# Shaping a nanobody against a MarR family regulator

The surface covered by this nanobody is mostly helical, combining exposed hydrophobic side chains, several charged residues and a patch near the chain's C-terminus. It belongs to a MarR family DNA-binding transcriptional regulator from Lactobacillaceae. All structures and binding changes here come from a computer model's assessment of each variant, not from experiment.

Target sequence: MSNSQEIQELMHQVSYYYRHQLVKDMPITMPQAHVLRIVHQTPGIIQSDLARLLHRRNPTISNILVNLEKQELIERKVPADNVRAKEIYLTAKGEDLCNSMLKKFKSYDGILTKNLDDQDQLELIRILKKIVASD

Starting nanobody, with 117 residues: QVQLVESGGGLVQAGGSLRLSCAASGIFVKFLTMAWYRQDPGKQRALVARIFPDGVIRYDDSVKGRFTISRDNAKNTVHLQMNSLKPEDTAVYYCNAQSLGFGGNYWGQGTQVTVSS

Here is the predicted structure of the unmutated complex.
């Protein structure tokens, strides 16, 4: 396995580890958690913008929204002019769950760094920035 | 350390213009949805303008045609050009970046815009 192949595999494994730790004790999936977070920060967002923010296809987002609506975590409102797309809001239950998720994420702040000393962390930040630097 | 630093606010006569700037560090604006919000005394922050990584832009209806959001990926900055300013545009304006992670949004400290009649 080349260094490039090993790096790609490890990135997938770290991403899986991180996502699993964040949602393992919650009644929702990670994609659902992302949707709730964005609606919390941007009340009234329409589905197409939500899909754009999450880099996902509209049918995938539509399915997530149906499930969140069934769980009474969101509601969709038709604008008064009835011509614009439905606006998405959290319910009171959805707000409570989203606040709990944000507190859990803060308590897990060290999840990726617990086995890294300060020098490792600084070097990792440097390398990650180098990987994604623009032309 | 993620930081957003706003500048360009100030006092201006009604009908005038201001250009707000947001310098980002610790994140790359090209990958994130960036926005400007405003806050009136005693109220929650309200969206003014949003720009997605693909260049799609959304404006609050009250500023359409007067305000323009733009992004400079090379300088890692976001701007809000505010034309035809009205006294009701008076507020603190905040730069916002939506995190790709689950840690919430990043906010600047805000810049005051005051429009006198």
């Amino acid at each position: 396995m080349s260094n490039s192949q090993e790096i790609q595999e490890l990135m997938h494994q770290v991403s899986y580890y991180y996502r699993h730790q964040l949602v393992k004790d919650m009644p929702i999936t990670m994609p659902q958690a992302h949707v709730l977070r964005i609606v919390h920060q941007t009340p009234g967002i329409i589905q197409s913008d939500l899909a754009r923010l999450l880099h996902r296809r509209n049918p995938t987002i539509s399915n997530i929204l149906v499930n969140l609506e069934k769980q009474e975590l969101i509601e969709r409102k038709v604008p008064a002019d009835n011509v614009r797309a439905k606006e998405i809001y959290l319910t009171a239950k959805g707000e409570d769950l989203c606040n709990s998720m944000l507190k859990k994420f803060k308590s897990y702040d060290g999840i990726l760094t617990k086995n890294l000393d300060d020098q490792d962390q600084l070097e990792l930040i440097r390398i990650l920035k180098k990987i994604v630097a623009s032309d | 350390q993620v930081q957003l630093v706003e500048s360009g606010g100030g006092l201006v006569q009604a009908g005038g213009s201001l250009r707000l700037s947001c310098a980002a560090s610790g994140i790359f604006v090209k990958f994130l949805t960036m926005a400007w919000y405003r806050q009136d005394p005693g109220k929650q922050r309200a969206l003014v303008a949003r720009i997605f990584p693909d260049g799609v832009i959304r404006y609050d209806d009250s500023v359409k045609g007067r305000f323009t959001i733009s992004r400079d990926n090379a300088k890692n900055t976001v701007h809000l050009q505010m034309n035809s300013l009205k006294p009701e545009d008076t507020a603190v304006y905040y730069c916002n970046a939506q995190s790709l992670g689950f840690g919430g949004n990043y906010w600047g400290q805000g810049t005051q815009v005051t429009v006198s009649s």

Numbering runs sequentially along each chain, without an antibody scheme. At the start, the binder's CDR1 rests F28 and F31 against target V132. In CDR2, F52 lies on target D49, R52 and L53, flanked by salt bridges from D54 to target R52 and from R58 to target D49. In CDR3, F102 nestles among target L22, M30, A33, H34, R37 and F105.

Every swap is in the binder, and each design is compared with the template, the best sequence up to that point.

## Design 1: K30R+S99G+G103S

Computationally, the binder carrying K30R+S99G+G103S binds comparably to the template. In CDR1, K30 only grazes the target's C-terminal residues, whereas arginine hydrogen-bonds to the backbone of target V132 and A133. In CDR3, G99 keeps the backbone hydrogen bond to target R37, and S103 adds a contact with target F105. These additions bring no net gain, and the template stays.

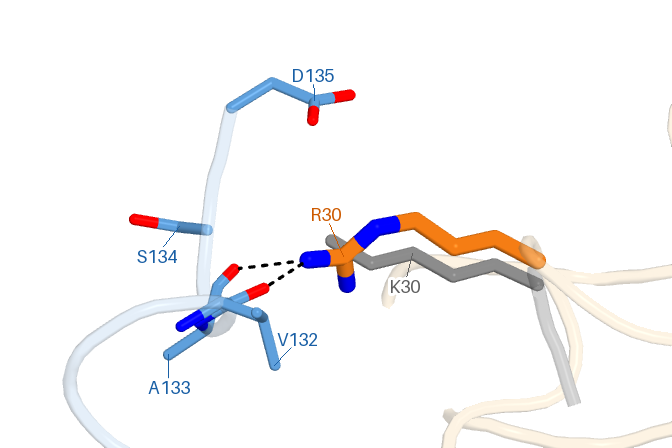
K30R beside target V132, A133, S134 and D135, with the old side chain gray, the new one orange and target residues blue. Throughout, dashed lines are the polar contacts of just the one model drawn; some don't hold up in repeat predictions, and the text doesn't count them.

## Design 2: F102Y

Carrying F102Y, the binder is predicted to attach about as firmly as the template. The tyrosine gives up most of phenylalanine's neighbors but stays on target F105, and forms hydrogen bonds with target D109 and, through backbone, R37. The new polar contacts may roughly offset the lost packing. The swap is not kept.

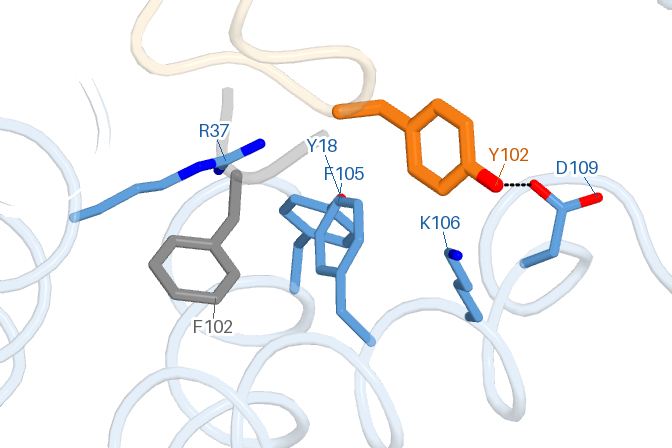
F102Y near target Y18, R37, F105, K106 and D109, with the old binder laid onto the new pose.

## Design 3: F52L+G103S+N105D

The modeled complex suggests that F52L+G103S+N105D greatly loosens binding. The model cannot place this binder reliably, so there are no new contacts to interpret. Removing the CDR2 ring that covers target D49, R52 and L53 is a plausible cause, since G103 has no stable partner and N105 merely brushes target Q41. No swap is isolated, however, and all are dropped.

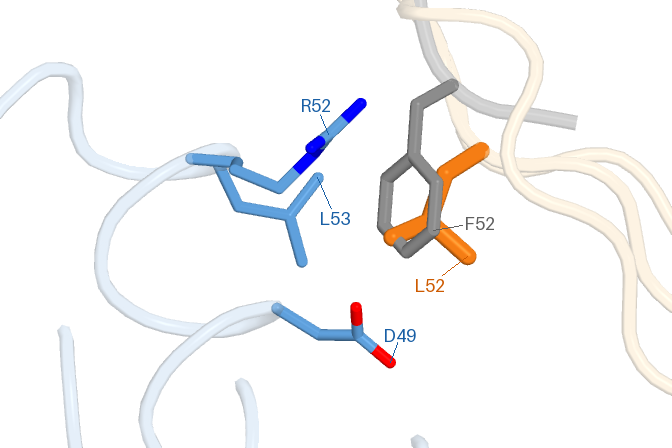
F52L with target D49, R52 and L53.

## Design 4: G103P

Once G103P is in the sequence, predicted affinity is higher. The glycine has no lasting contact, while with proline the backbone here hydrogen-bonds to target R37. Binder L100 gains packing on target H34 and L54, and F102 trades target M30, A33 and H34 for K106. Proline restricts backbone motion and may hold CDR3 in a useful shape. This design becomes the template.

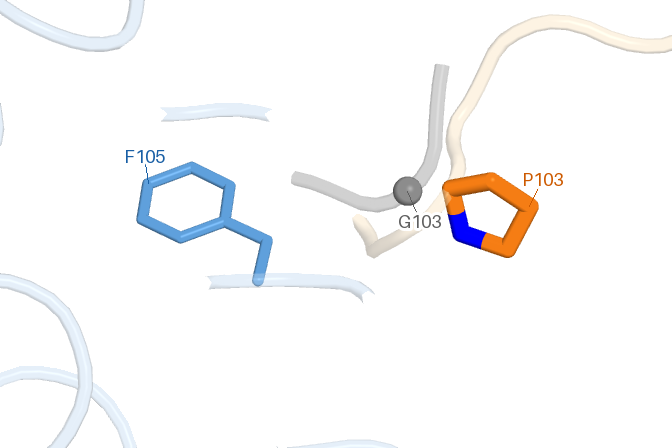
G103P next to target F105.

## Design 5: F31W+L100Q+G104Y

With F31W+L100Q+G104Y, predicted binding suffers. In CDR1, tryptophan replaces packing on target V132 with a hydrogen bond to its backbone. In CDR3, glutamine loses leucine's hold on target H34 and L54 and only skims L53, while Y104 finds no steady partner. Reduced hydrophobic contact could explain the decline, but the swaps cannot be separated. None is kept.

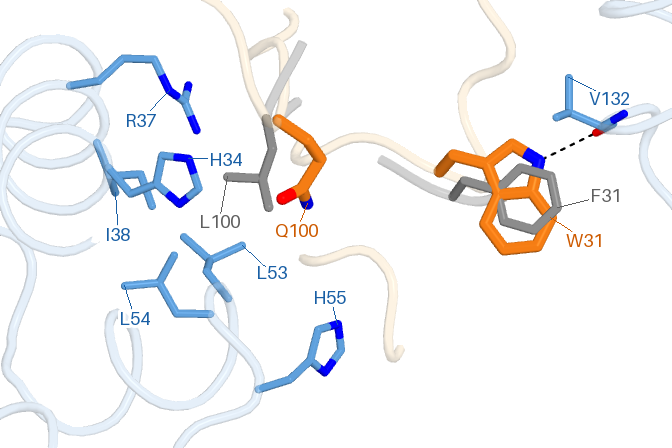
L100Q and F31W with target H34, R37, I38, L53, L54, H55 and V132.

## Design 6: F28Q+R58S+L100Q

Once F28Q+R58S+L100Q is made, the binder is expected to grip far more loosely than the template. Q28 loses the ring's packing on target K129 and V132, and S58 cannot keep the salt bridge to target D49. Q100 exchanges leucine's packing for a backbone hydrogen bond to target H34. Binder R50 picks up the pairing with D49, but all three CDRs have lost contacts, and the blame may be shared. The template stands.

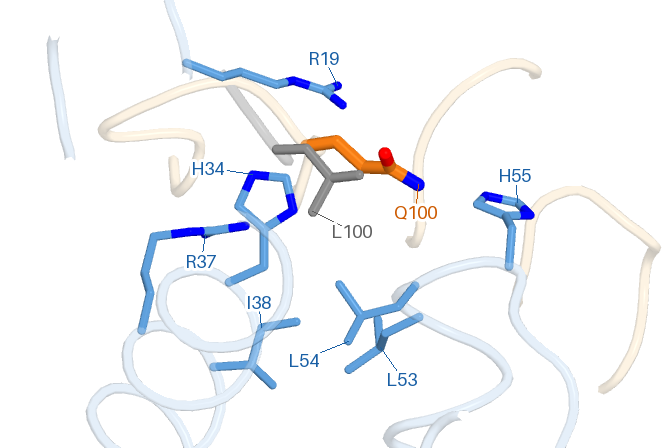
L100Q among target R19, H34, R37, I38, L53, L54 and H55.

## Design 7: K30R

Computationally, K30R alone leaves binding comparable to the template's. Here lysine already hydrogen-bonds to the backbone of target V132, and arginine does the same. Either long, positive side chain seems able to serve this spot, and the swap is not adopted.

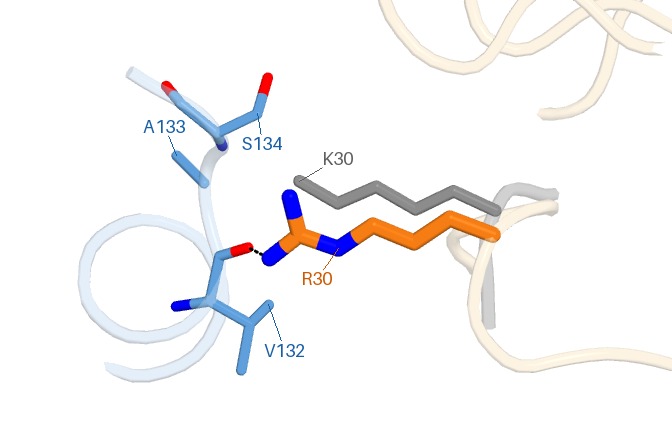
K30R beside target V132, A133 and S134.

## Design 8: G104L

Carrying G104L, the binder is predicted to attach less firmly. The CDR3 glycine lightly touches target R37, while leucine makes no stable contact. The pose shifts: binder L100 reaches target I38, but T33 leaves target L53 and F52 leaves target D49 and R52. The added bulk may disturb the loop without contributing packing of its own, and the swap is dropped.

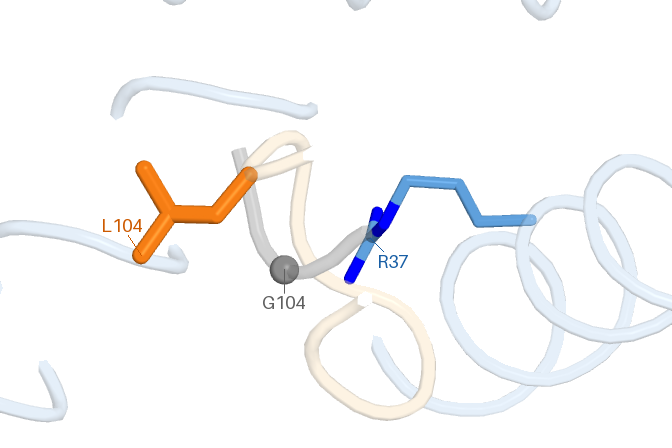
G104L near target R37.

## Design 9: G104P

The modeled complex suggests that G104P loosens binding. Proline also finds no lasting partner. Binder F102 settles back onto target M30, A33 and R37 and leaves K106, while L100 loses target L54. Tyrosine, leucine and proline here all accompany declines, so this position probably needs glycine's small size or backbone freedom. G104 stays.

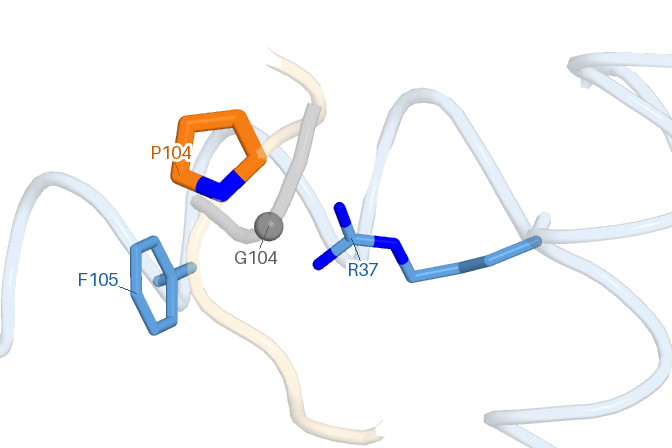
G104P with target R37 and F105.

## Design 10: D54R

Once D54R is in the sequence, expected affinity is lower. The CDR2 aspartate pairs with target R52, and reversing its charge removes that salt bridge. Arginine instead hydrogen-bonds to that residue's backbone and lies against target L53 and H55. The pose moves, taking binder F52 off target D49 and R52. The charge pair appears worth more than its replacements, and D54 is retained.

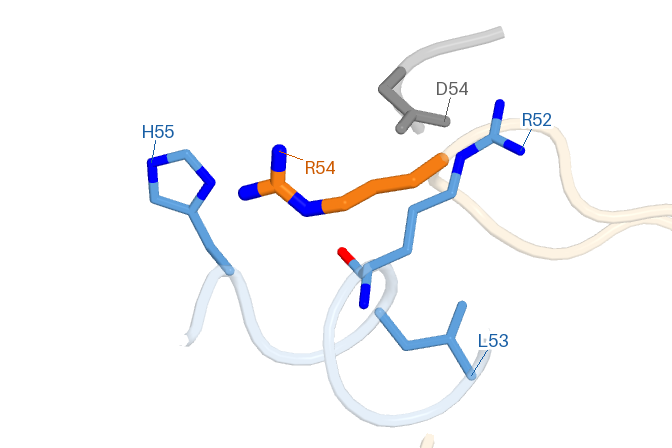
D54R with target R52, L53 and H55.

## Design 11: S99L

With S99L, modeled binding suffers. The backbone hydrogen bond from this CDR3 position to target R37 disappears, and leucine only grazes target Q41. Again the binder shifts, losing the contacts of T33 with target L53 and of F52 with target D49 and R52. Since glycine preserves that hydrogen bond in design 1, a small residue probably suits this position. The template is unchanged.

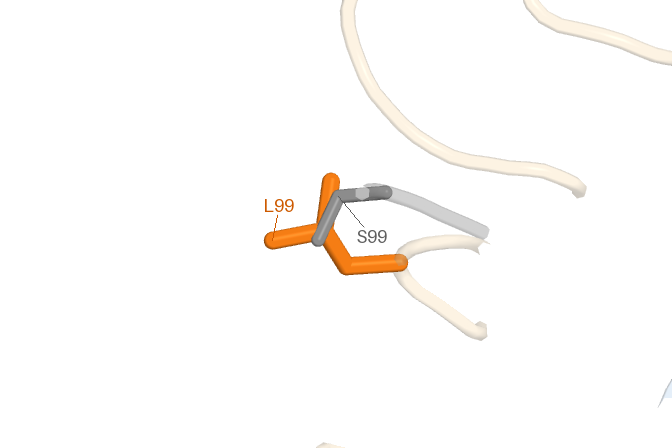
S99L, with no target residue near enough to be drawn.

## Design 12: Q98A

Once Q98A is made, the binder is predicted to grip more tightly than the template. At the base of CDR3, glutamine hydrogen-bonds to target Q41 and T42 and rests on L53, whereas alanine makes only light contact with Q41 and T42. The pose shifts so that binder T33 and R50 pack on target T42, and R50 hydrogen-bonds to the backbone of target P43.

Trimming the side chain may let the binder settle against this target loop. T33 leaves target L53 and F52 leaves target R52 here too, so those losses alone cannot explain the earlier declines. This design becomes the template.

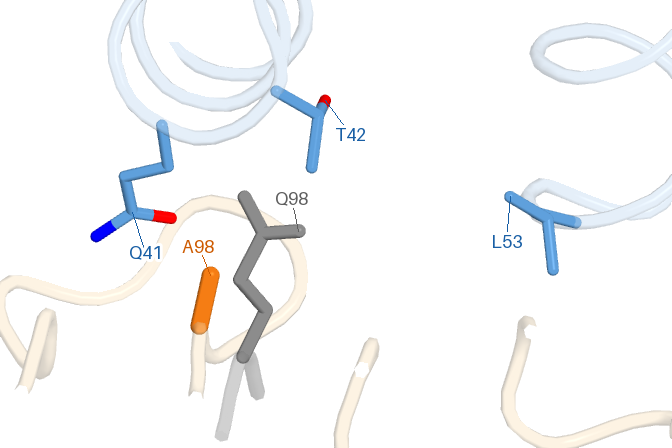
Q98A with target Q41, T42 and L53.

## Design 13: F28N

Computationally, the binder carrying F28N binds far less favorably than the template. Asparagine replaces the ring's packing on target V132 with a hydrogen bond to its backbone and a contact with target S134. Elsewhere, binder T33 loses target T42 and R50 loses its bond to target P43. Together with F28Q in design 6, this suggests that a polar amide cannot replace the hydrophobic anchor. F28 stays.

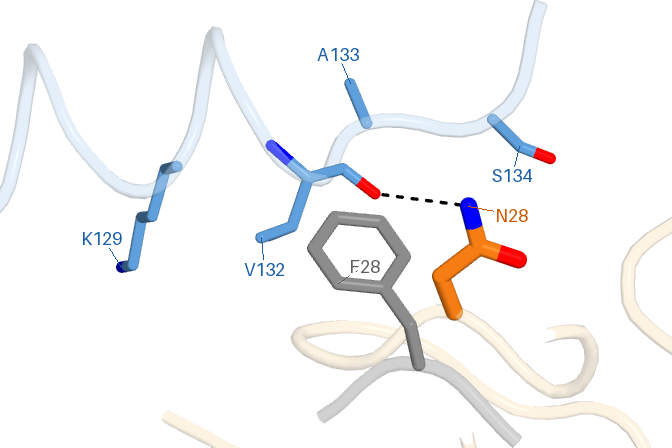
F28N near target K129, V132, A133 and S134.

## Design 14: K30R+L32Y+G101S

Carrying K30R+L32Y+G101S, the binder is expected to attach more firmly. In CDR1, R30 hydrogen-bonds to the backbone of target V132, where lysine bonds to target S134, and neither leucine nor tyrosine at 32 has a steady target contact. In CDR3, S101 gives up glycine's backbone bonds to target R37 and Q41 and just brushes target Y18. The contacts do not explain the gain, and K30R alone is neutral on an earlier template. All three swaps enter the template together.

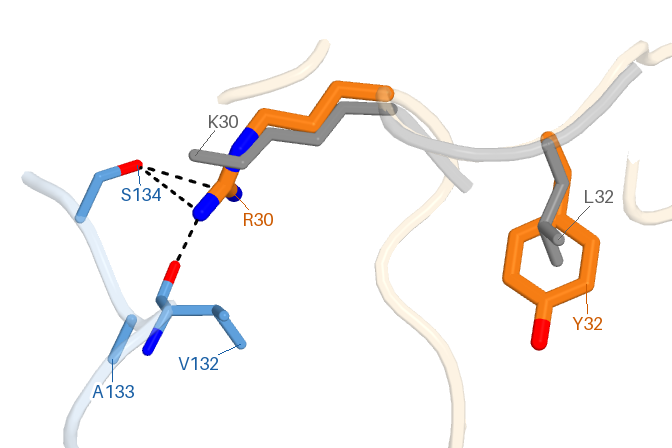
K30R and L32Y with target V132, A133 and S134.

## Design 15: T33K+Y59E+S101Y

The modeled complex suggests that T33K+Y59E+S101Y loosens binding sharply. In CDR1, lysine keeps threonine's packing on target T42 and adds hydrogen bonds to it and to the backbone of target Q41. Y101 gains contacts with target H34 and R37, while CDR2 position 59 has no stable partner before or after. However, binder R50 loses target P43, F52 loses target D49 and F28 loses target A133. The larger side chains may displace established contacts, though no single swap can be blamed. None is kept.

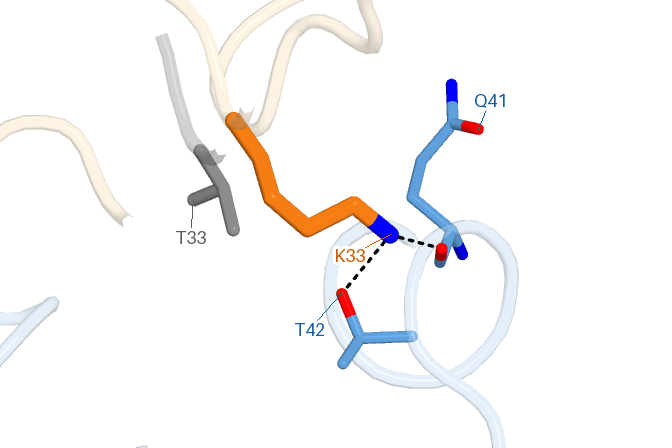
T33K with target Q41 and T42.

## The resulting binder

Design 14 is the best overall, carrying K30R+L32Y+Q98A+G101S+G103P. It is predicted to bind far better than the starting nanobody, with a confidently modeled interface.

Final sequence: QVQLVESGGGLVQAGGSLRLSCAASGIFVRFYTMAWYRQDPGKQRALVARIFPDGVIRYDDSVKGRFTISRDNAKNTVHLQMNSLKPEDTAVYYCNAASLSFPGNYWGQGTQVTVSS

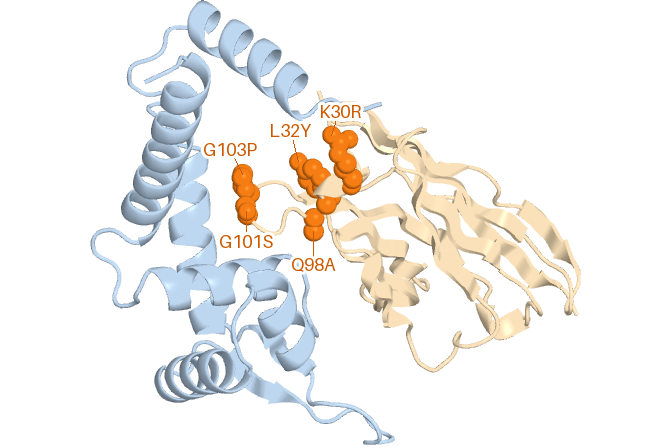
The whole final complex, with the target pale blue, the binder pale orange and side chains that differ from the start as orange spheres.

## What this target wants

The predictions favor hydrophobic anchors in all three CDRs. Binder F28 and F31 cover target V132, and F52 lies on target I45, D49 and L53. L100 packs against target I38 and L53, and F102 against target R37, H40, M101 and L102. The evidence is clearest for F28, as positions 31, 52 and 100 change only in combinations. Tyrosine is tolerated at 102 on the starting template.

Around these anchors, the models favor complementary charges, especially binder D54 against target R52, alongside R58 against target D49 and framework D61 against target R84. They also favor a compact CDR3, with alanine at 98, a small residue at 99, proline at 103 and glycine at 104. In that arrangement CDR3 makes backbone hydrogen bonds with target Q41, while binder T33 and R50 meet the target loop at T42 and P43.

The predictions argue against polar amides at 28, a positive charge at 54, bulk at 99 and replacing G104. Extra hydrogen bonds are a poor guide to predicted affinity here, particularly when they cost established packing.